Designing a nanobody against a bacterial DUF2958 protein

The target was a bacterial DUF2958 domain-containing protein.

Target sequence: MQDKLKFLEAFISKTQLIAIKNFLGTEEKDFYIAKINEVFETIKNMPKTYDTDGEGDSAIVYLHYFINDSDFYITEKDIEDEQLQAFGLVSLSGDEPELGYVPISELIDMNVELDLYWSHKTLKKVIEEF

Starting nanobody, numbered sequentially rather than by an antibody scheme: QVQLQESGGGLVQAGGSLRLSCAASGRTFSIAVIGWFRQAPGKEREFVATVAWLTGNTVYADFVKGRFTLSRDNAKNMVYLQMNSLKPEDTAVYYCGAGNPGRRIRNPSSYDYWGQGTQVTVSS

Predicted complex (target, then binder):
């Protein structure tokens, strides 16, 4: 568990991770243990940059981050891994979404929330829900 | 299943203050966002303010203009709306809503759970 939490420091904002750790000492711990395990495996196994080339709207959104009215839908992680940069769909302040690179470290510094209730779905499905 | 119960409404003179409380119970780990909405007679339910459960990030409707402050106490499963400088226009039934609205945080239809509401009446 501690090794997974350390790994997730690069993918979950400090405020959210502190709140999750606090719930590990409560009656809700089994839920949050399961979520930590799910997120860890999702990030570990998700495609790297270029693995989804040619998939277009069929690419799977594995992670959803949100802050206020803005949303970030991540389909792949950077091929160099240490950059903490990912590719996906970005909707700023409810505006029309655009594909692009997402600097995860900058999102973490802005205190984004990782959507712990995200079900993996295609970019096509996400776009249709706009 | 999540149950929400509002409290703290009442009658107050213009310029006064009220603090609304929303108590959440049940499977509260199933929600990401809790917020306040209000409904005046003959009007649609409108967005007031929301807080993300784990990060504490807040969003306010434009009409709030710094008059209301939303806060949370995760240990008690409580969300509070401190309402200051109240105006007669703030008269409404205030509802606590909870769910996983994603980008639609301002849209009441994106919230799964609701309380029964608490009346706020601001006299001139």
């Amino acid at each position: 568990m501690q090794d997974k939490l350390k790994f997730l420091e690069a993918f979950i904002s400090k405020t959210q991770l502190i709140a999750i750790k606090n719930f590990l000492g409560t009656e809700e711990k089994d839920f949050y243990i399961a979520k930590i395990n799910e997120v860890f495996e999702t990030i570990k196994n998700m495609p790297k940059t270029y693995d989804t080339d040619g998939e277009g709207d069929s690419a799977i959104v594995y992670l959803h981050y949100f802050i206020n009215d803005s949303d970030f839908y991540i389909t792949e992680k950077d091929i160099e891994d240490e950059q903490l940069q990912a590719f996906g769909l970005v909707s700023l302040s409810g505006d029309e979404p655009e594909l692009g690179y997402v600097p995860i470290s900058e999102l973490i510094d802005m205190n984004v929330e990782l959507d712990l209730y995200w079900s993996h779905k295609t970019l096509k499905k996400v776009i249709e829900e706009f | 299943q999540v149950q929400l119960q509002e409290s703290g409404g009442g009658l107050v003179q213009a310029g006064g203050s009220l603090r609304l409380s929303c108590a959440a119970s049940g499977r509260t780990f199933s929600i990401a966002v809790i917020g306040w909405f209000r409904q005046a007679p003959g009007k649609e339910r409108e967005f007031v303010a929301t807080v993300a459960w784990l990060t504490g990030n807040t969003v306010y409707a434009d009409f709030v203009k710094g008059r209301f402050t939303l806060s949370r106490d995760n240990a008690k499963n409580m969300v509070y709306l401190q309402m200051n400088s109240l105006k007669p226009e703030d008269t409404a039934v205030y509802y606590c809503g909870a769910g996983n609205p994603g980008r639609r945080i301002r849209n009441p239809s994106s919230y799964d759970y609701w309380g029964q509401g608490t009346q706020v009446t601001v006299s001139s």

All structures and binding effects described here were predicted by computation, not measured.

1. Replacing binder Thr28 with Arg and Ser30 with Ile, both in CDR1, improved the modelled interface. Thr28 had hydrogen-bonded to target Glu28, whereas arginine formed a salt bridge with it and a hydrogen bond to target Tyr32. Position 30 only grazed target Tyr117 either way, so the charge pair was the likelier contributor. This variant became the parent sequence.

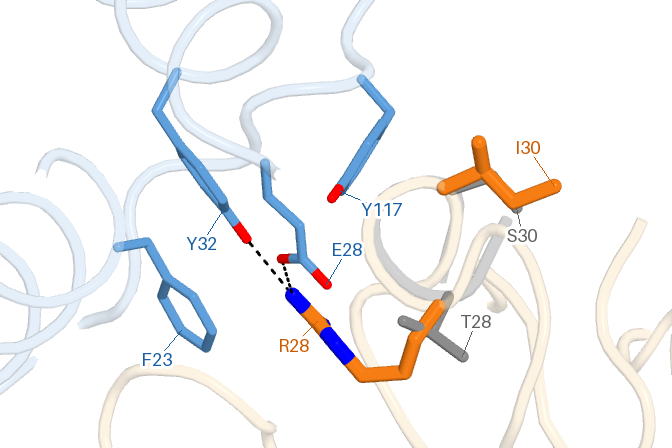
Thr28 to Arg and Ser30 to Ile near target Glu28, Tyr32 and Tyr117, with old side chains gray, new ones orange and target residues blue. These views use one predicted model apiece and draw its polar contacts as dashes; the description keeps to bonds found in a majority of the models.

2. With Ile30 to Phe and Ala32 to Asp in CDR1, the modelled interface deteriorated sharply. Phenylalanine rested against target Phe31 and Tyr117, but aspartate brought a negative charge close to target Glu113 and Asp115. Repulsion may have outweighed the added packing, and neither replacement was kept.

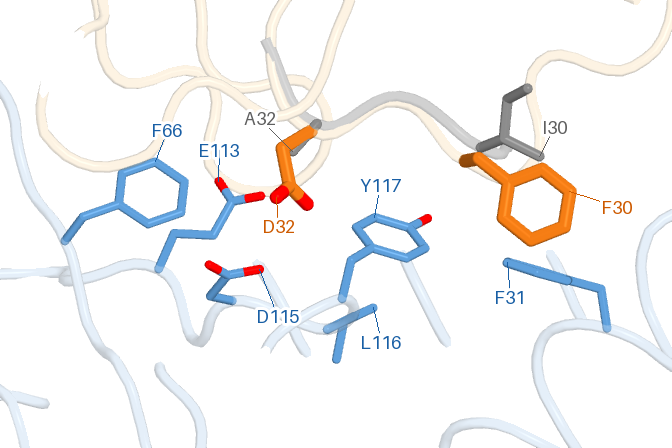
Ile30 to Phe and Ala32 to Asp near target Phe31, Glu113, Asp115 and Tyr117.

3. The modelled interface improved after Ile31 to Ala in CDR1 and Asn100 to Val in CDR3. Position 31 lost its backbone hydrogen bond to target Tyr117, while binder Ile30 gained packing against that ring and target Phe31. Valine lay against Tyr117 as asparagine had, perhaps offering a more suitable nonpolar surface. Both replacements entered the parent sequence.

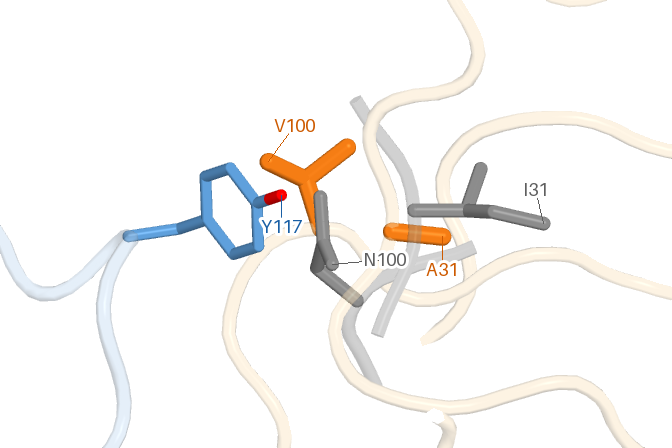
Ile31 to Ala and Asn100 to Val beside target Tyr117.

4. Thr55 to Asn in CDR2 and Arg103 to His in CDR3 made the modelled interface deteriorate. Asparagine gave up threonine's packing against target Gln16 and its side-chain hydrogen bond to target Glu113. Histidine bonded to target Asp71 but lacked arginine's salt bridge to target Glu129. Either loss could have mattered, and the parent sequence stood.

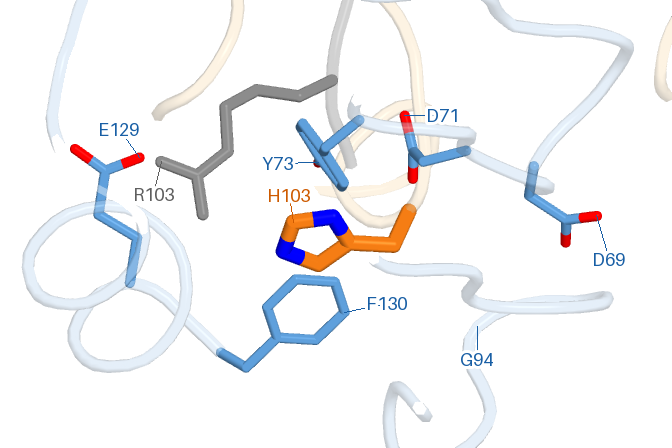
Arg103 to His near target Asp71, Glu129 and Phe130, with the old binder laid onto the new pose.

5. This step combined Arg28 to Tyr in CDR1 with Arg104 to Leu and Arg106 to Glu in CDR3, and the modelled interface deteriorated greatly. No reliable pose emerged, and the variant was dropped. Binder Arg28 and Arg106 had paired with target Glu28 and Asp69, so lost charge complementarity was a plausible cause.

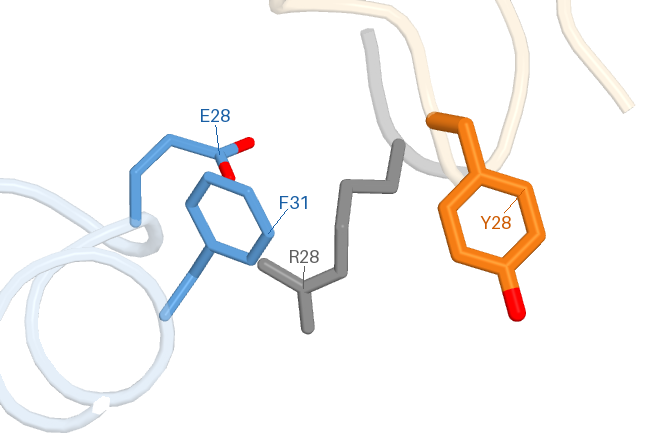
Arg28 to Tyr near target Glu28 and Phe31, laid onto the parent's pose.

6. A large deterioration of the modelled interface followed Ala31 to Thr in CDR1 and Asn57 to Tyr in CDR2. Alanine had only brushed target Tyr117, but asparagine had made hydrogen bonds to target Asn111 that a bulky ring might not reproduce. The variant could not be placed with confidence and was set aside.

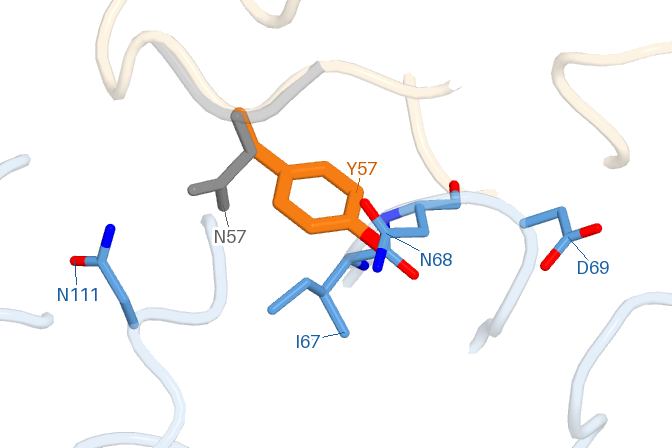
Asn57 to Tyr near target Ile67 and Asn111, laid onto the parent's pose.

7. After Arg28 to Lys in CDR1 and Arg103 to Asp in CDR3, the modelled interface deteriorated severely. The arginines had formed salt bridges with target Glu28 and Glu129, respectively. Lysine preserved the positive charge, while aspartate reversed it and may have been repelled, though there was no dependable pose to check. Neither was retained.

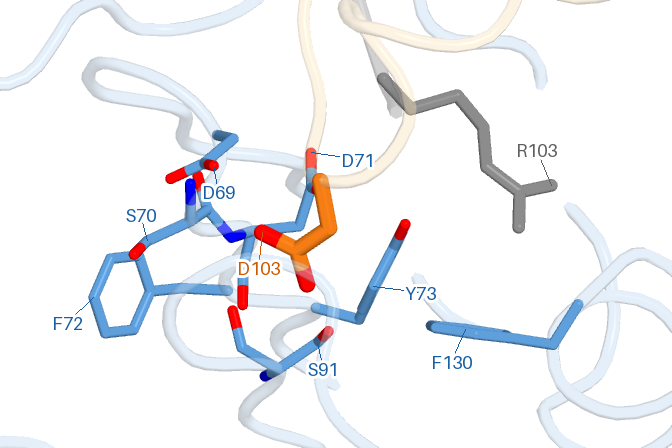
Arg103 to Asp near target Asp69, Asp71 and Tyr73, laid onto the parent's pose.

8. Ala32 to Tyr in CDR1, with Gly102 to Arg and Ile105 to Val in CDR3, caused the modelled interface to deteriorate sharply. Alanine had sat against target Phe66 and Tyr117, glycine's backbone had bonded to target Asp115, and isoleucine had touched target Asn68 and Asp69. Tyrosine may have crowded alanine's site, but the pose was too uncertain to assign blame. The parent sequence stayed unchanged.

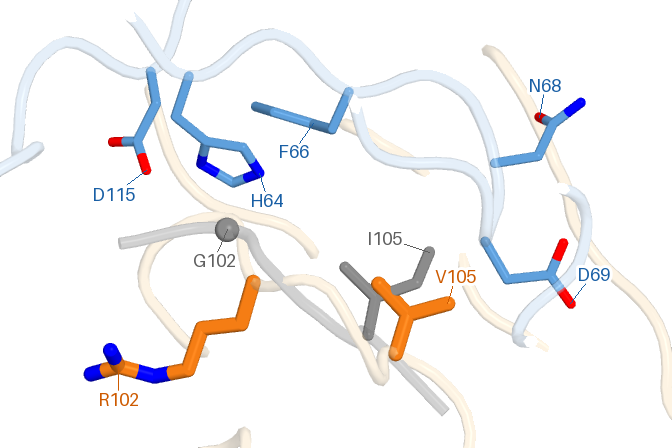
Gly102 to Arg and Ile105 to Val near target His64, Asn68, Asp69 and Asp115.

9. The modelled interface deteriorated with Val33 to Ile, Ala52 to Pro and Arg104 to Phe, one in each CDR. Proline preserved contact with target Phe66, but isoleucine loosened it. Phenylalanine lost arginine's hydrogen bonds to target Asp71 and Glu129, suggesting a poor match for this polar patch. All were discarded.

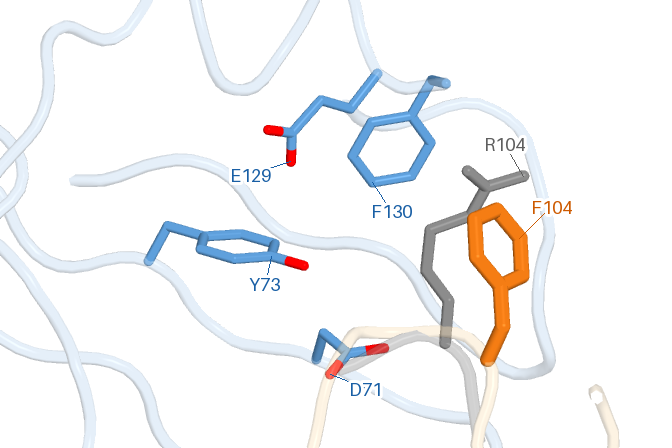
Arg104 to Phe near target Asp71, Tyr73, Glu129 and Phe130.

10. Pairing Thr58 to Val in CDR2 with Pro101 to Arg in CDR3 made the modelled interface deteriorate greatly. Neither position had much target contact before or after, so direct contacts explained little. Binder Gly102 lost its bond to target Asp115, hinting that proline's rigidity had shaped the loop. The pair was not kept.

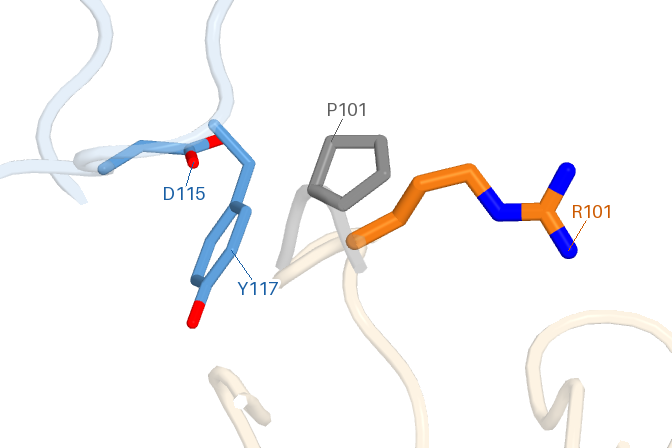
Pro101 to Arg near target Asp115 and Tyr117.

11. With Ile30 to Leu in CDR1, Trp53 to Phe in CDR2 and Ile105 to Asp in CDR3, the modelled interface deteriorated. Phenylalanine gained packing against target Phe23, but leucine largely withdrew from target Phe31 and Tyr117. Aspartate lost isoleucine's contacts with target Asn68 and Asp69, possibly through charge repulsion. The parent sequence remained.

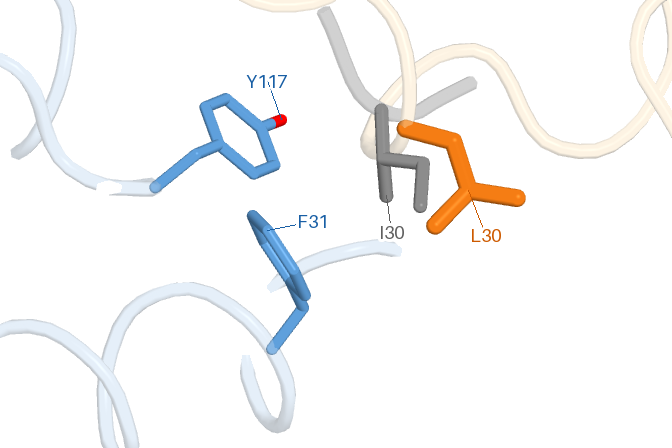
Ile30 to Leu beside target Phe31 and Tyr117.

12. Asn57 to Ser in CDR2, plus Val100 to Asn and Gly102 to Ser in CDR3, brought a steep deterioration in the modelled interface. The shorter Ser57 lost the hydrogen bonds to target Asn111, while position 100 still met target Tyr117. Ser102 traded a backbone bond to target Asp115 for contacts with target Tyr73 and Trp118. These apparently did not compensate, and nothing was carried forward.

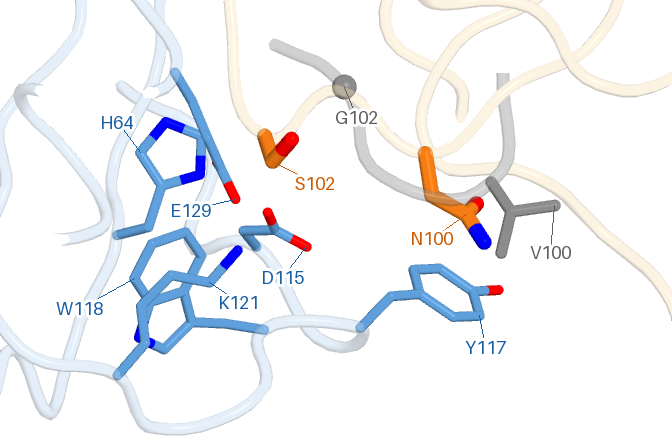
Val100 to Asn and Gly102 to Ser near target Asp115, Tyr117 and Trp118, with the old binder laid onto the new pose.

13. This step brought together Ile30 to Ser in CDR1, Leu54 to Met in CDR2 and Gly102 to Arg in CDR3, and the modelled interface improved. Serine surrendered isoleucine's packing. Flexible methionine kept leucine's contacts with target Gln16, Ala19, Ile20, Phe23 and Tyr32, exchanging target Leu116 for packing and a backbone hydrogen bond with target Glu113. Arginine retained glycine's backbone bond to target Asp115, lay against target His64 and Phe66, bonded to the target backbone at Asn68 and Ser70, and formed a salt bridge with target Asp71. Its long stem and charged tip seemed well suited here, although step 8 showed that it did not guarantee a gain. All three replacements joined the parent sequence.

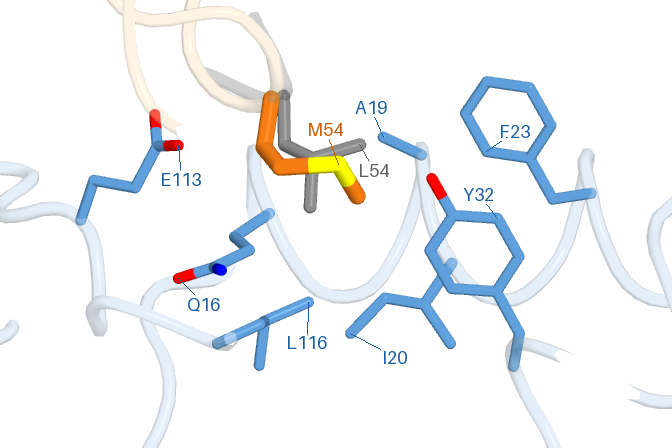
Leu54 to Met among target Gln16, Ala19, Ile20, Phe23, Tyr32 and Glu113.

14. The modelled interface deteriorated severely after Ala52 to Ile and Met54 to Ile in CDR2. Alanine had touched target Phe66, and methionine had nestled against the target's helices. Isoleucine branches closer to the backbone than leucine or methionine and is bulkier than alanine, so it may have fitted neither site. No trustworthy pose was found, and both were dropped.

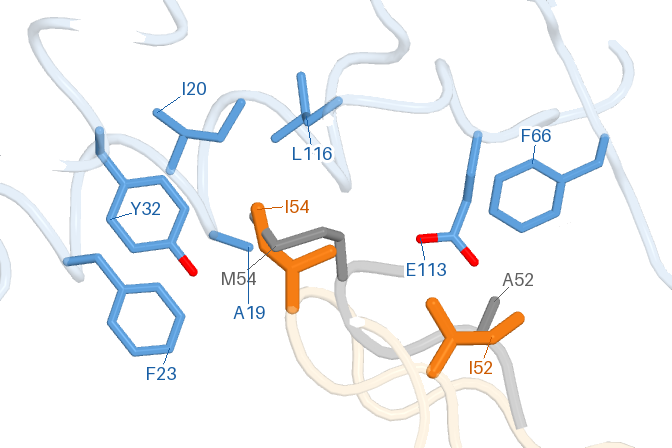
Ala52 to Ile and Met54 to Ile near target Ile20, Phe23 and Phe66.

15. Ser30 to Lys in CDR1 and Thr55 to Ile in CDR2 led the modelled interface to deteriorate sharply. Lysine gained packing against target Phe31 and Tyr117. Isoleucine preserved threonine's packing but lost its hydrogen bonds to target Glu113, suggesting that the hydroxyl mattered. The parent sequence was retained.

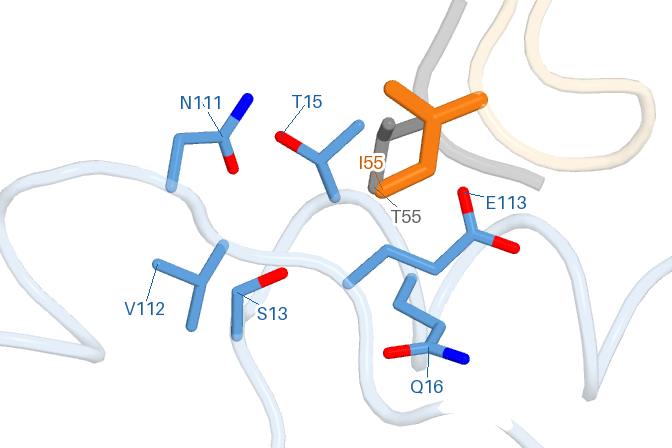
Thr55 to Ile near target Thr15, Gln16 and Glu113.

16. Following Ala31 to Gln in CDR1 and Arg106 to Tyr in CDR3, the modelled interface deteriorated greatly. Glutamine exchanged alanine's backbone bond to target Tyr117 for bonds to target Glu113, Leu114 and Leu116, while tyrosine lost the salt bridge to target Asp69. The pose shifted, and binder Ala32, Val33 and Ala52 came away from target Phe66. The new bonds apparently could not offset these losses, and the variant was discarded.

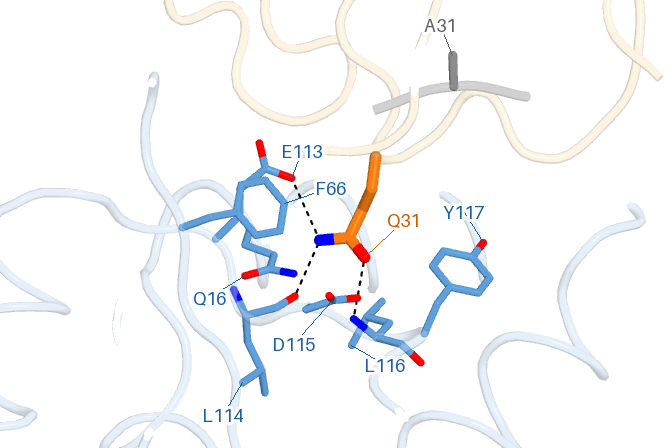
Ala31 to Gln near target Phe66, Glu113 and Leu116, with the old binder laid onto the new pose.

17. Arg28 to Thr and Ala32 to Pro in CDR1 produced a large deterioration of the modelled interface. Threonine lost the salt bridge to target Glu28, and proline leaned on target Tyr117 instead of Phe66. The result was consistent with a useful charge at position 28, though proline may also have distorted the loop. Neither was kept.

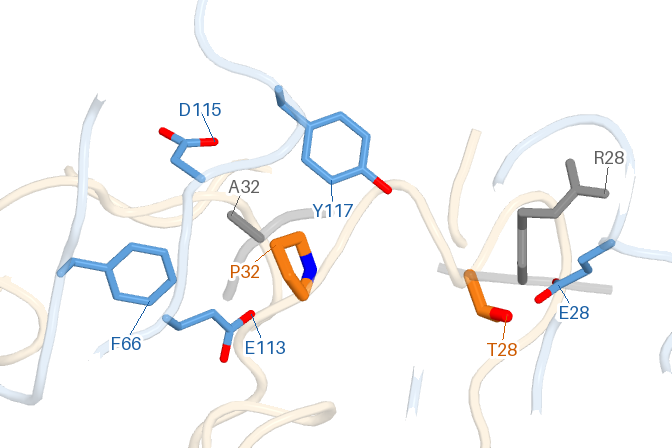
Arg28 to Thr and Ala32 to Pro near target Glu28, Phe66 and Tyr117.

The best design overall came from step 13: QVQLQESGGGLVQAGGSLRLSCAASGRRFSAAVIGWFRQAPGKEREFVATVAWMTGNTVYADFVKGRFTLSRDNAKNMVYLQMNSLKPEDTAVYYCGAGVPRRRIRNPSSYDYWGQGTQVTVSS

It carried Thr28 to Arg, Ile31 to Ala, Leu54 to Met, Asn100 to Val and Gly102 to Arg, with position 30 back at serine. Its modelled interface was confidently predicted and greatly improved over the start.

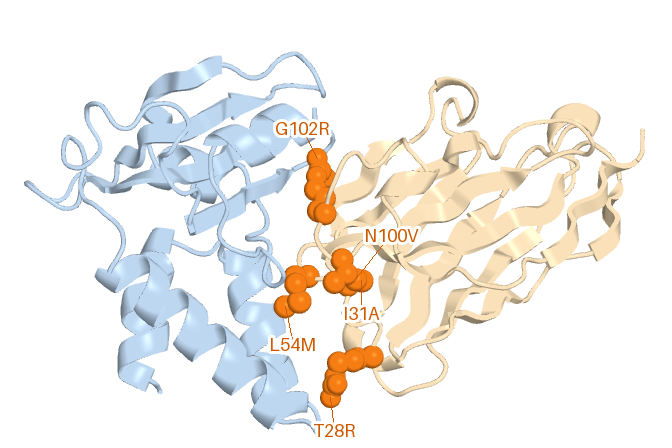
The final complex, with the target pale blue, the binder pale orange and side chains that differ from the start as orange spheres.

Because every step combined replacements, the preferences at individual positions remained inferences. The predictions favored arginines facing the target's acidic residues: binder Arg27 with Glu27, Arg28 with Glu28, Arg102 with Asp71 and Arg106 with Asp69. They also favored compact nonpolar side chains against the target's rings, with binder Ala32, Val33 and Ala52 on Phe66, and binder Ala31, Val100 and Pro101 beside Tyr117. In CDR2, they preferred methionine or leucine at position 54 against the target's helices, and the hydrogen-bonding Thr55 and Asn57 beside target Glu113 and Asn111.

The predictions argued against placing acidic side chains near the target's own, removing salt-bridging arginines, enlarging binder Ala32 or Ala52, and giving up the CDR2 hydrogen bonds, even when new contacts appeared elsewhere.